Engineer: A phenylalanine sits on a target loop at this site, in an otherwise highly charged surface. The target is a MOSC domain-containing protein from Nocardioides, with this sequence: MPPAPSSRSRPTSRAPTAPRPRTPTPTARRTPSPSRNPSRGSPPRRHPPSRPPSPRSVVAHRSRAGTRSCSAAARATEAVRLVRLNVHPLKSAAIRPVEAAHVLARGLADDRSWMLVGPDSRLVSAREVPALMRVVADTPTTDPTVSSALRLRAAGHADLDVSLPEGREMPVHLFSLDLPATPAGPGADAWLRDVLGVDVRLVWCHDPTRRRLQPGFSSPGDHTAFADSFPVTVASLASLRRLHDWMLERAMEGGEEPPEPLPIERFRANLVVDGDEPFAEDHWGEIRVGEVRFRLAKPVGRCVMATLDPATLRTAKEPTRTLARHRLVDGKTLFAAHLVPLTEGRIRVGDEVTAG

The starting design is an 85-residue minibinder: GDDDDDDEDDDELFQVYVSQMLSEPDEGVFSPDEADGEYFLRYQFAGHPELKDDPEARRRAREAIRAGDRERLAEILLDMLRKNR

Here is the predicted structure of the unmutated complex.
């Protein structure tokens, strides 16, 4: 397979400094703080890791050893359910919640199939351009009214339908990875430049099998499109509640105001599960969601993106500060887990999740 | 507005930021060539908008990346965070 030819389509002779279109960003929304304050109404959930059963009387069956209290009552197996399901067609853009998704070896269908690159063909993410978090990108999977390959929306701009790219592949760079991608074309590029105010191109992952996953945490043939590391991530509401308790404890130790609760969406997971054991996902081996099996690859190291509020585009010290106190391993602050699909199929909100 | 009372917390947080910037090679490994070193710095500083541009410190950081000297790179990054607090 030859590499993408060196197209000289790096075109962009810059017109004279054309007037910058004013981004019609919402004007100064004074947002000193969200007005919702549920934090005072959440005393720490007691996190009984599980409810202990009543001790049994030891009188019964003395000849049989047995105080059954020595066998300590077994914990009931608690059902864990998939409670949210998220697809991210354009990397770093708005999360698209769905009620059901098709799981493929590459991850959820359409997940991170598209990304932006700069003039150097390297990833441009919401770290560099926080406004990208407000771009809404849909496919027919995430919005049944979409009949194009991708529909882009942003406040103050007309919607754009993007056809499936058909041109030659070009090399792009996702972190240290060199990957092929297919440019979407000048119409999509112009729309995004206008919305974001930066020089970007939209590219599509035609063949995710060309991207191998990290050795040591994957099998040959495992692949994904433009996700950071692995095809699927899962986050737990129980883990989030524990994180919130830790954030509250830190604030109380410092005499600070109780922190605002973080929504689970800060962690941008594909799968959100309930349950009542914090951080159980760190130790999953194989899990089943409905009829689809996954393998744990490793915990997710969080970057500054978890501190970025998509509504205000401001960063904060939490959750990084608190994760660093309780979840720092080998220089990484850990929250959520990476998964690799072992089988394909559909999953839906409400499906039972079983570990082991 | 920032609180002046957070200076000690800032130092602890800066050390965590440097650890994150230099985390495991297969999640952020950049080659020693100049293009990857410049992209590494751009990517990491984009996530920390409190940093200010410092061309001399960037040059020294690129040299440390090219030399594979992670300890020197960590010192340079931490100094930059502290100076731009």
């Amino acid at each position: 397979m030859p590499p993408a030819p060196s197209s000289r389509s790096r075109p962009t002779s810059r017109a004279p400094t054309a007037p910058r279109p004013r981004t019609p960003t919402p004007t100064a929304r004074r947002t000193p703080s969200p007005s919702r304050n549920p934090s005072r109404g959440s005393p720490p959930r007691r996190h009984p890791p599980s409810r202990p059963p009543s001790p049994r009387s030891v009188v019964a069956h003395r000849s049989r050893a047995g105080t059954r209290s020595c066998s300590a009552a077994a914990r009931a197996t608690e059902a864990v359910r998939l409670v949210r399901l998220n697809v991210h067609p354009l990397k770093s853009a708005a999360i698209r919640p769905v009620e059901a998704a098709h799981v493929l070896a590459r991850g959820l269908a359409d997940d991170r199939s598209w990304m932006l690159v700069g003039p150097d063909s390297r990833l441009v993410s919401a770290r560099e351009v926080p406004a990208l978090m407000r771009v809404v990108a849909d496919t027919p999977t995430t919005d049944p009214t979409v009949s194009s390959a991708l529909r882009l929306r942003a406040a103050g701009h007309a919607d754009l339908d993007v056809s499936l790219p058909e041109g030659r592949e070009m090399p792009v760079h996702l972190f240290s990875l060199d990957l092929p991608a297919t440019p979407a074309g000048p119409g999509a590029d112009a729309w995004l430049r206008d919305v974001l105010g930066v020089d970007v191109r939209l590219v599509w992952c035609h063949d995710p099998t060309r991207r191998r996953l990290q050795p040591g945490f994957s099998s040959p043939g495992d692949h994904t499109a433009f996700a950071d590391s692995f095809p699927v991530t899962v986050a737990s509401l129980a883990s989030l509640r524990r994180l919130h308790d830790w954030m509250l404890e830190r604030a109380m130790e410092g005499g600070e105001e109780p922190p605002e609760p973080l929504p689970i969406e800060r962690f941008r997971a594909n799968l959100v599960v309930d349950g009542d054991e914090p951080f159980a996902e760190d130790h999953w081996g194989e899990i089943r969601v409905g009829e689809v099996r996954f393998r744990l690859a490793k915990p997710v190291g969080r970057c500054v993106m978890a501190t970025l509020d998509p509504a205000t585009l401001r960063t904060a010290k939490e959750p990084t500060r608190t994760l660093a106190r309780h979840r720092l391993v080998d220089g990484k602050t850990l929250f959520a887990a990476h998964l690799v699909p072992l089988t394909e199929g559909r999953i839906r909100v409400g499906d039972e999740v079983t570990a082991g | 507005g920032d609180d002046d009372d957070d200076d000690e917390d800032d130092d602890e947080l800066f050390q965590v930021y440097v650890s994150q910037m230099l985390s495991e090679p297969d999640e952020g490994v950049f080659s020693p060539d100049e293009a990857d070193g410049e992209y590494f710095l751009r990517y990491q500083f984009a996530g920390h908008p409190e940093l200010k541009d410092d061309p001399e410190a960037r040059r020294r950081a690129r040299e440390a990346i090219r030399a594979g000297d992670r300890e020197r790179l960590a010192e340079i990054l931490l100094d930059m965070l502290r100076k731009n607090r």

Analyst: That is target F175. Binder helix 2 lies against it and target R127, while helix 1 runs along target K317, T320 and K332. All structures and outcomes here are computed, and none is measured experimentally.

Engineer: What is the net effect on binding of the binder mutations Y17T, S19Q and Q20A?

Analyst: In helix 1, Y17 rests on target T320 and S19 on G331, while Q20 hydrogen-bonds to T333 and the R302 backbone. The prediction is a net loss, so the starting design stays. The mutant has no reliable pose, but the shorter side chains at 17 and 20 may fail to reach their partners.

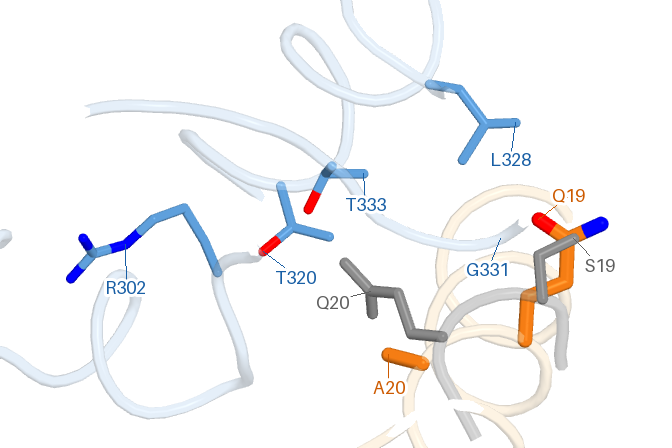
Q20A and S19Q near target R302, G331 and T333, with old side chains gray, new ones orange and target residues blue. Only one of the repeated predictions is pictured each time, with dashes for its possible hydrogen bonds; the description keeps to bonds found in a majority of the models.

Engineer: Is the mutant with L13N, Y43I and Q44N tighter or looser?

Analyst: L13 nestles against target K317, T320 and R321. In helix 2, Y43 lies against target R127 and F175, and both Y43 and Q44 hydrogen-bond to R127. Predicted binding is far looser. The new contacts are uncertain, though giving up nonpolar contact on both helices could explain it.

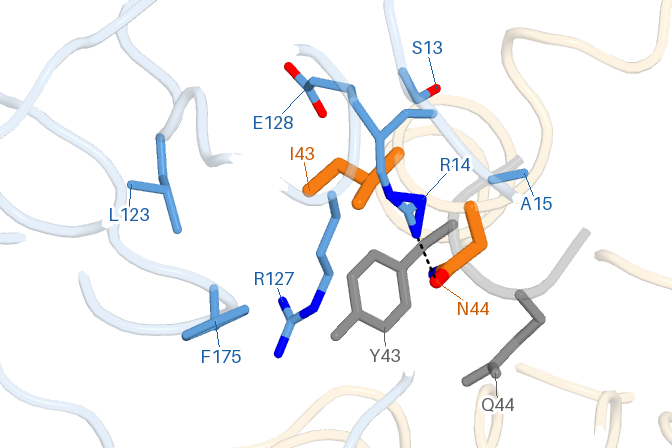
Y43I and Q44N with target R127, E128 and F175.

Engineer: Do M21L, A35Q and Q44A make the association less stable?

Analyst: Of these, only Q44 has a steady partner, target R127. Yes, the modelled association is much less stable, with no dependable pose. Alanine cannot make glutamine's side-chain hydrogen bond, but the other mutations may also contribute.

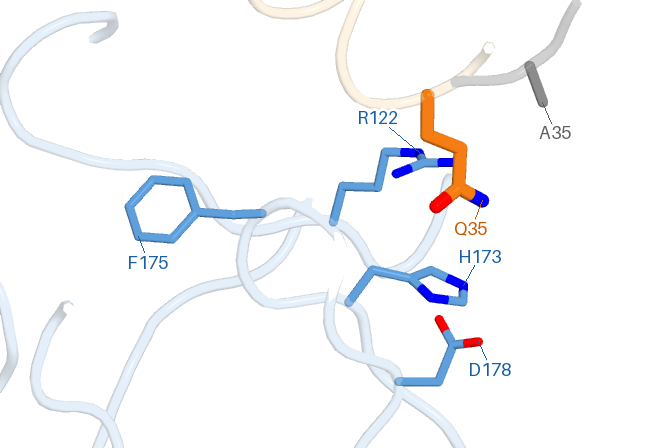
A35Q with target R122, H173, F175 and D178.

Engineer: Do D9E, S23R and D26N improve recognition of the target?

Analyst: Along helix 1, D9 forms a salt bridge with target R250, S23 touches K332, and D26 touches Q214. No, predicted recognition worsens greatly. The mutant's placement is unclear; perhaps a bulky, positive arginine suits the space beside target K332 poorly.

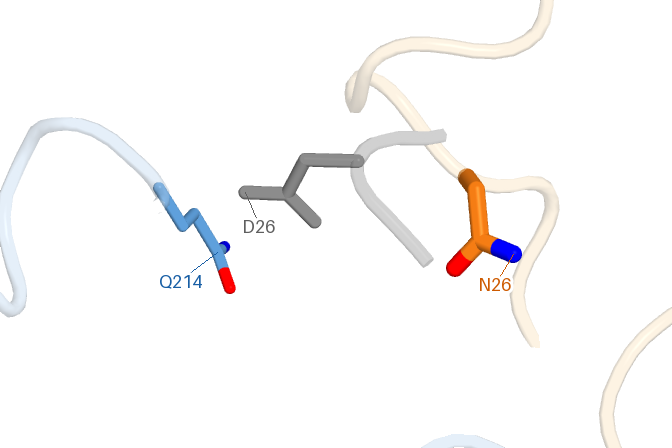
D26N with target Q214.

Engineer: What is the net effect of S23A, P25I and H48F?

Analyst: S23 touches target K332, while P25 in helix 1 and H48 in a loop have no lasting contacts. A large net gain is predicted, making this the best design so far. A23 still meets K332, F48 settles on target V304, and I25 has no steady partner. The pose shifts, bringing Y17 onto V304 too and letting S19 and Q20 hydrogen-bond to the target's G331 backbone. Covering a valine with aromatic rings may help, as may replacing serine and proline with better helix formers, but no mutation is isolated.

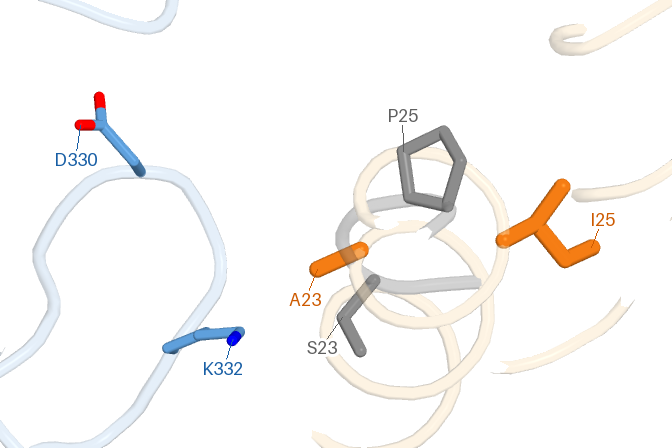
S23A and P25I with target D330 and K332.

Engineer: With those carried forward, do S19I, F30Y and Y39E make binding tighter or looser?

Analyst: S19 hydrogen-bonds to the target's G331 backbone, loop residue F30 leans on target F175, and Y39 in helix 2 lies along R122. Binding is expected to be far looser. In a different pose, I19 touches G331 without the hydrogen bond, Y30 stays on F175, and E39 gains a salt bridge to R122. That charge pair apparently cannot offset the other changes.

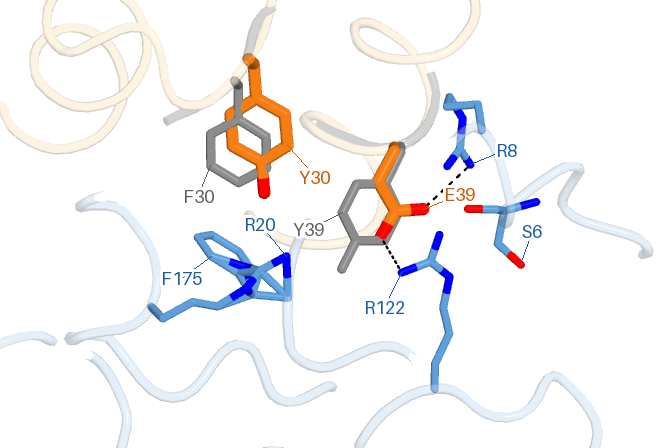
Y39E and F30Y with target R122 and F175.

Engineer: Do E12D, A23V and E27K destabilize the association?

Analyst: In helix 1, E12 grazes target R250, A23 meets K332, and E27 forms salt bridges with K298 and K332. Yes, computed stability drops sharply. No trustworthy pose emerges, but putting a lysine where an acid faced two lysines probably creates repulsion.

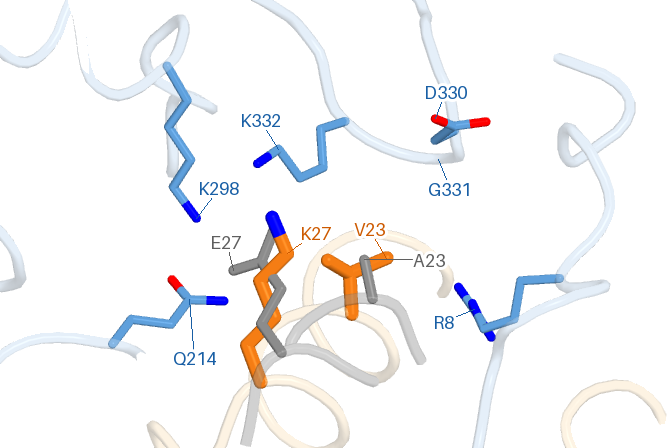
E27K and A23V with target K298 and K332.

Engineer: Does recognition improve with D9S, Y17F and Y43E?

Analyst: D9 pairs with target R250 and R321, Y17 covers V304 and T320, and Y43 contacts R127 and F175. No, recognition is predicted to worsen. S9 only brushes the arginines, F17 keeps just T320, and E43 sits near the like charge of target E128. The shifted pose also costs S19 and Q44 their hydrogen bonds. Lost salt bridges, lost packing and repulsion could all contribute.

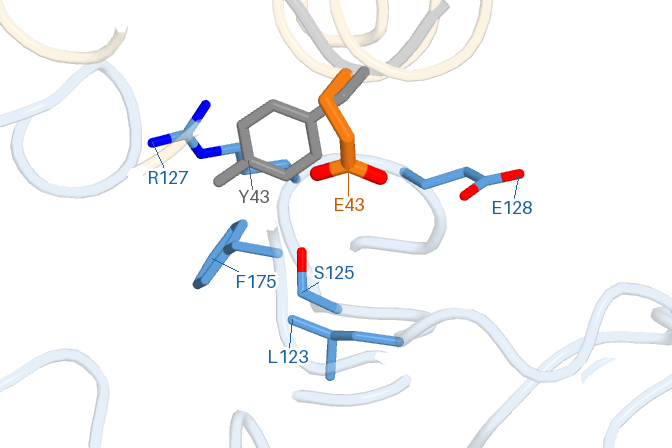
Y43E with target R127, E128 and F175.

Engineer: What do A23I, V29I and F30A do to binding overall?

Analyst: A23 touches target K332. In the binder's loop, V29 and F30 both contact target F175, and V29 hydrogen-bonds to S176 through its backbone. The prediction is a large net loss. The binder sits differently, with I23 on target G331, I29 over at P3 and A4, and A30 without a steady partner. Removing the ring may release F175, and isoleucine may crowd position 23.

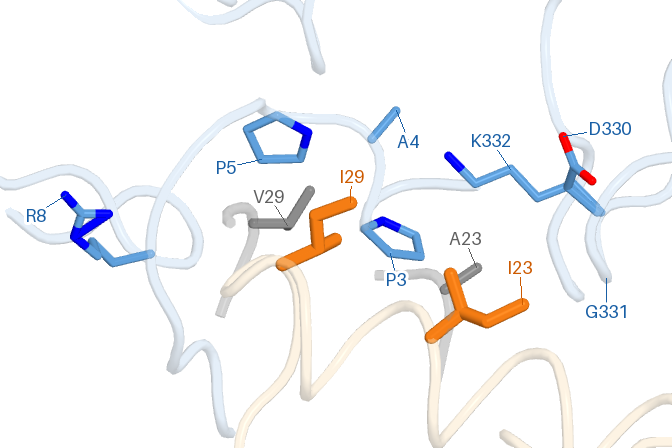
V29I and A23I with target P3, A4, G331 and K332.

Engineer: Is the mutant with Q20H, V29N and F48Y tighter or looser than the best design so far?

Analyst: Q20 shares a backbone hydrogen bond with target G331, V29 engages F175 and S176, and F48 covers V304. Neither: predicted affinity is about the same, and the mutations are not kept. H20 hydrogen-bonds to target T333, N29 retains a backbone bond to S176 but leaves F175, and Y48 stays on V304. A few contacts slip elsewhere, so gains and losses may cancel.

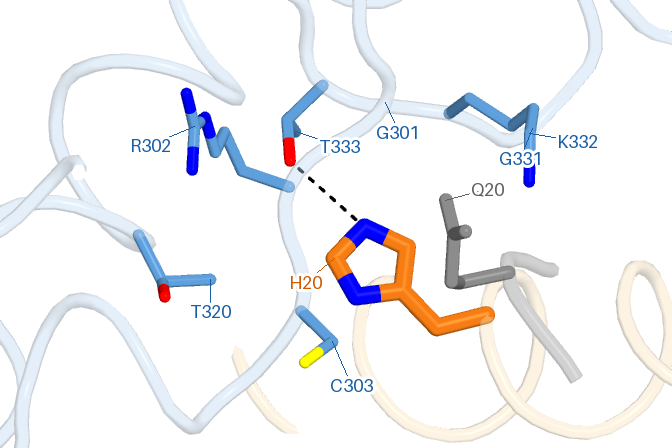
Q20H with target R302, G331 and T333.

Engineer: Is the association less stable with L13R, F30L and Q44E?

Analyst: L13 sits among target K317, T320 and R321, F30 touches F175, and Q44 bonds to R127. Yes, it is predicted to be far less stable. Without a reliable pose the reason is tentative, but arginine would bring positive charge into a positive patch, and leucine gives up an aromatic contact.

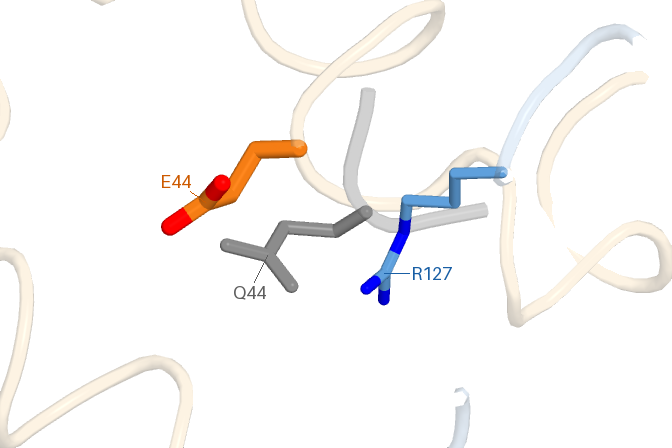
Q44E with target R127.

Engineer: Do D10W, Q15V and G47Q confer better recognition?

Analyst: D10 forms a salt bridge with target K317, Q15 has no steady partner, and G47 in helix 2 skims R127 and V304. No, modelled recognition is essentially unaffected, so these are left behind. W10 lies against K317, V15 stays free, and Q47 bonds to the R127 backbone while touching target V304 and T315. The added contacts may merely compensate for the salt bridge and a lost S19 hydrogen bond.

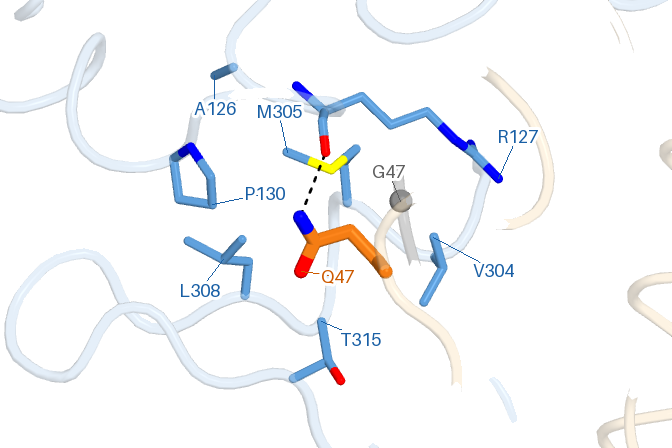
G47Q with target R127, V304 and T315.

Engineer: What is the net effect of F14D, Q15R and V29K?

Analyst: F14 and Q15 in helix 1 make no lasting target contact, while V29 engages F175 and S176. A net gain is predicted, and this becomes the best design so far. K29 preserves valine's contacts and adds a salt bridge to target D228. Lysine plausibly fits because its hydrocarbon stretch can lie on the ring while its tip reaches the acid. D14 and R15 have no steady partners but may still contribute, as the pose shifts: Y43 gains a hydrogen bond to target R127, for instance, and Q44 loses one.

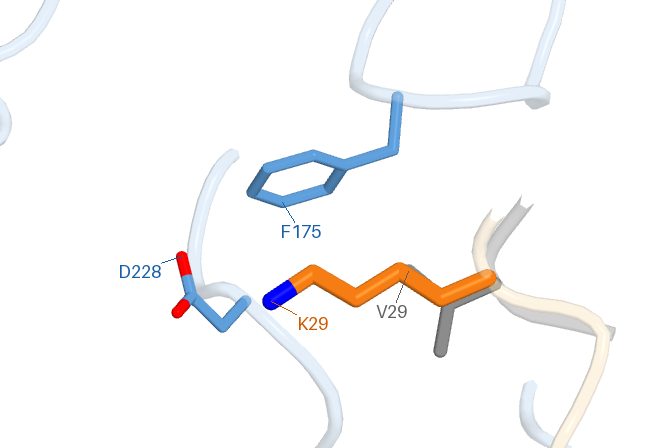
V29K with target F175 and D228.

Engineer: On that design, do D9E, L81F and N84H give a tighter or looser binder?

Analyst: D9 now pairs with target R250, K317 and R321; L81 in helix 4 and N84 in the closing loop lack steady contacts. Neither: computed affinity roughly matches, and the mutations are not kept. E9 makes the same salt bridges, while F81 and H84 remain unengaged. Charge seems to matter more than length at position 9.

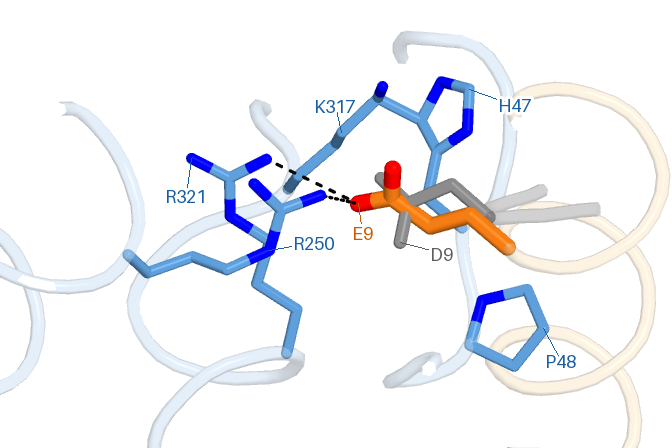
D9E with target R250, K317 and R321.

Engineer: Which design is best overall?

Analyst: The one carrying F14D, Q15R, S23A, P25I, V29K and H48F. Its interface is confidently modelled, and it is predicted to bind far better than the start: GDDDDDDEDDDELDRVYVSQMLAEIDEGKFSPDEADGEYFLRYQFAGFPELKDDPEARRRAREAIRAGDRERLAEILLDMLRKNR

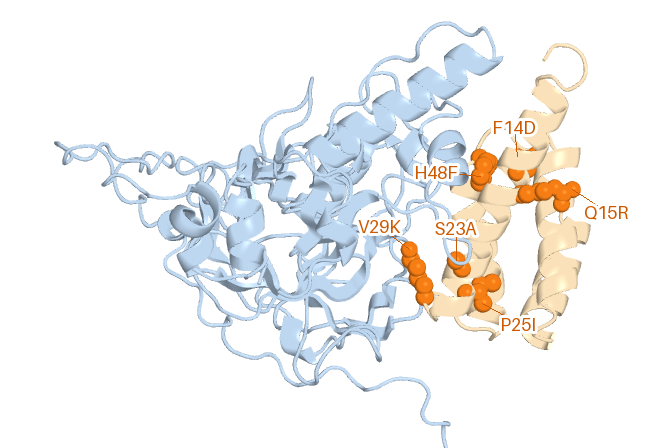
The final complex, with the target pale blue, the binder pale orange and side chains that differ from the start as orange spheres.

Engineer: What does this target want from a binder?

Analyst: Because the mutations come in groups, preferences at single positions are inferences. On helix 1, the predictions favor acids at 9 and 27 facing the target's lysines and arginines, leucine at 13, tyrosine at 17, hydrogen-bonding residues at 19 and 20, and a small side chain at 23.

Around target F175, they favor phenylalanine at 30, tyrosines at 39 and 43, and a lysine at 29 that also reaches target D228. Glutamine at 44 suits target R127, and an aromatic ring at 48 suits V304.

They disfavor positive charge at 13 or 27, bulk at 23, and loss of the rings around F175. Although the site is rich in positive charge, trading tyrosine 39 or 43 for an acid accompanies weaker predicted binding, even when a new salt bridge forms.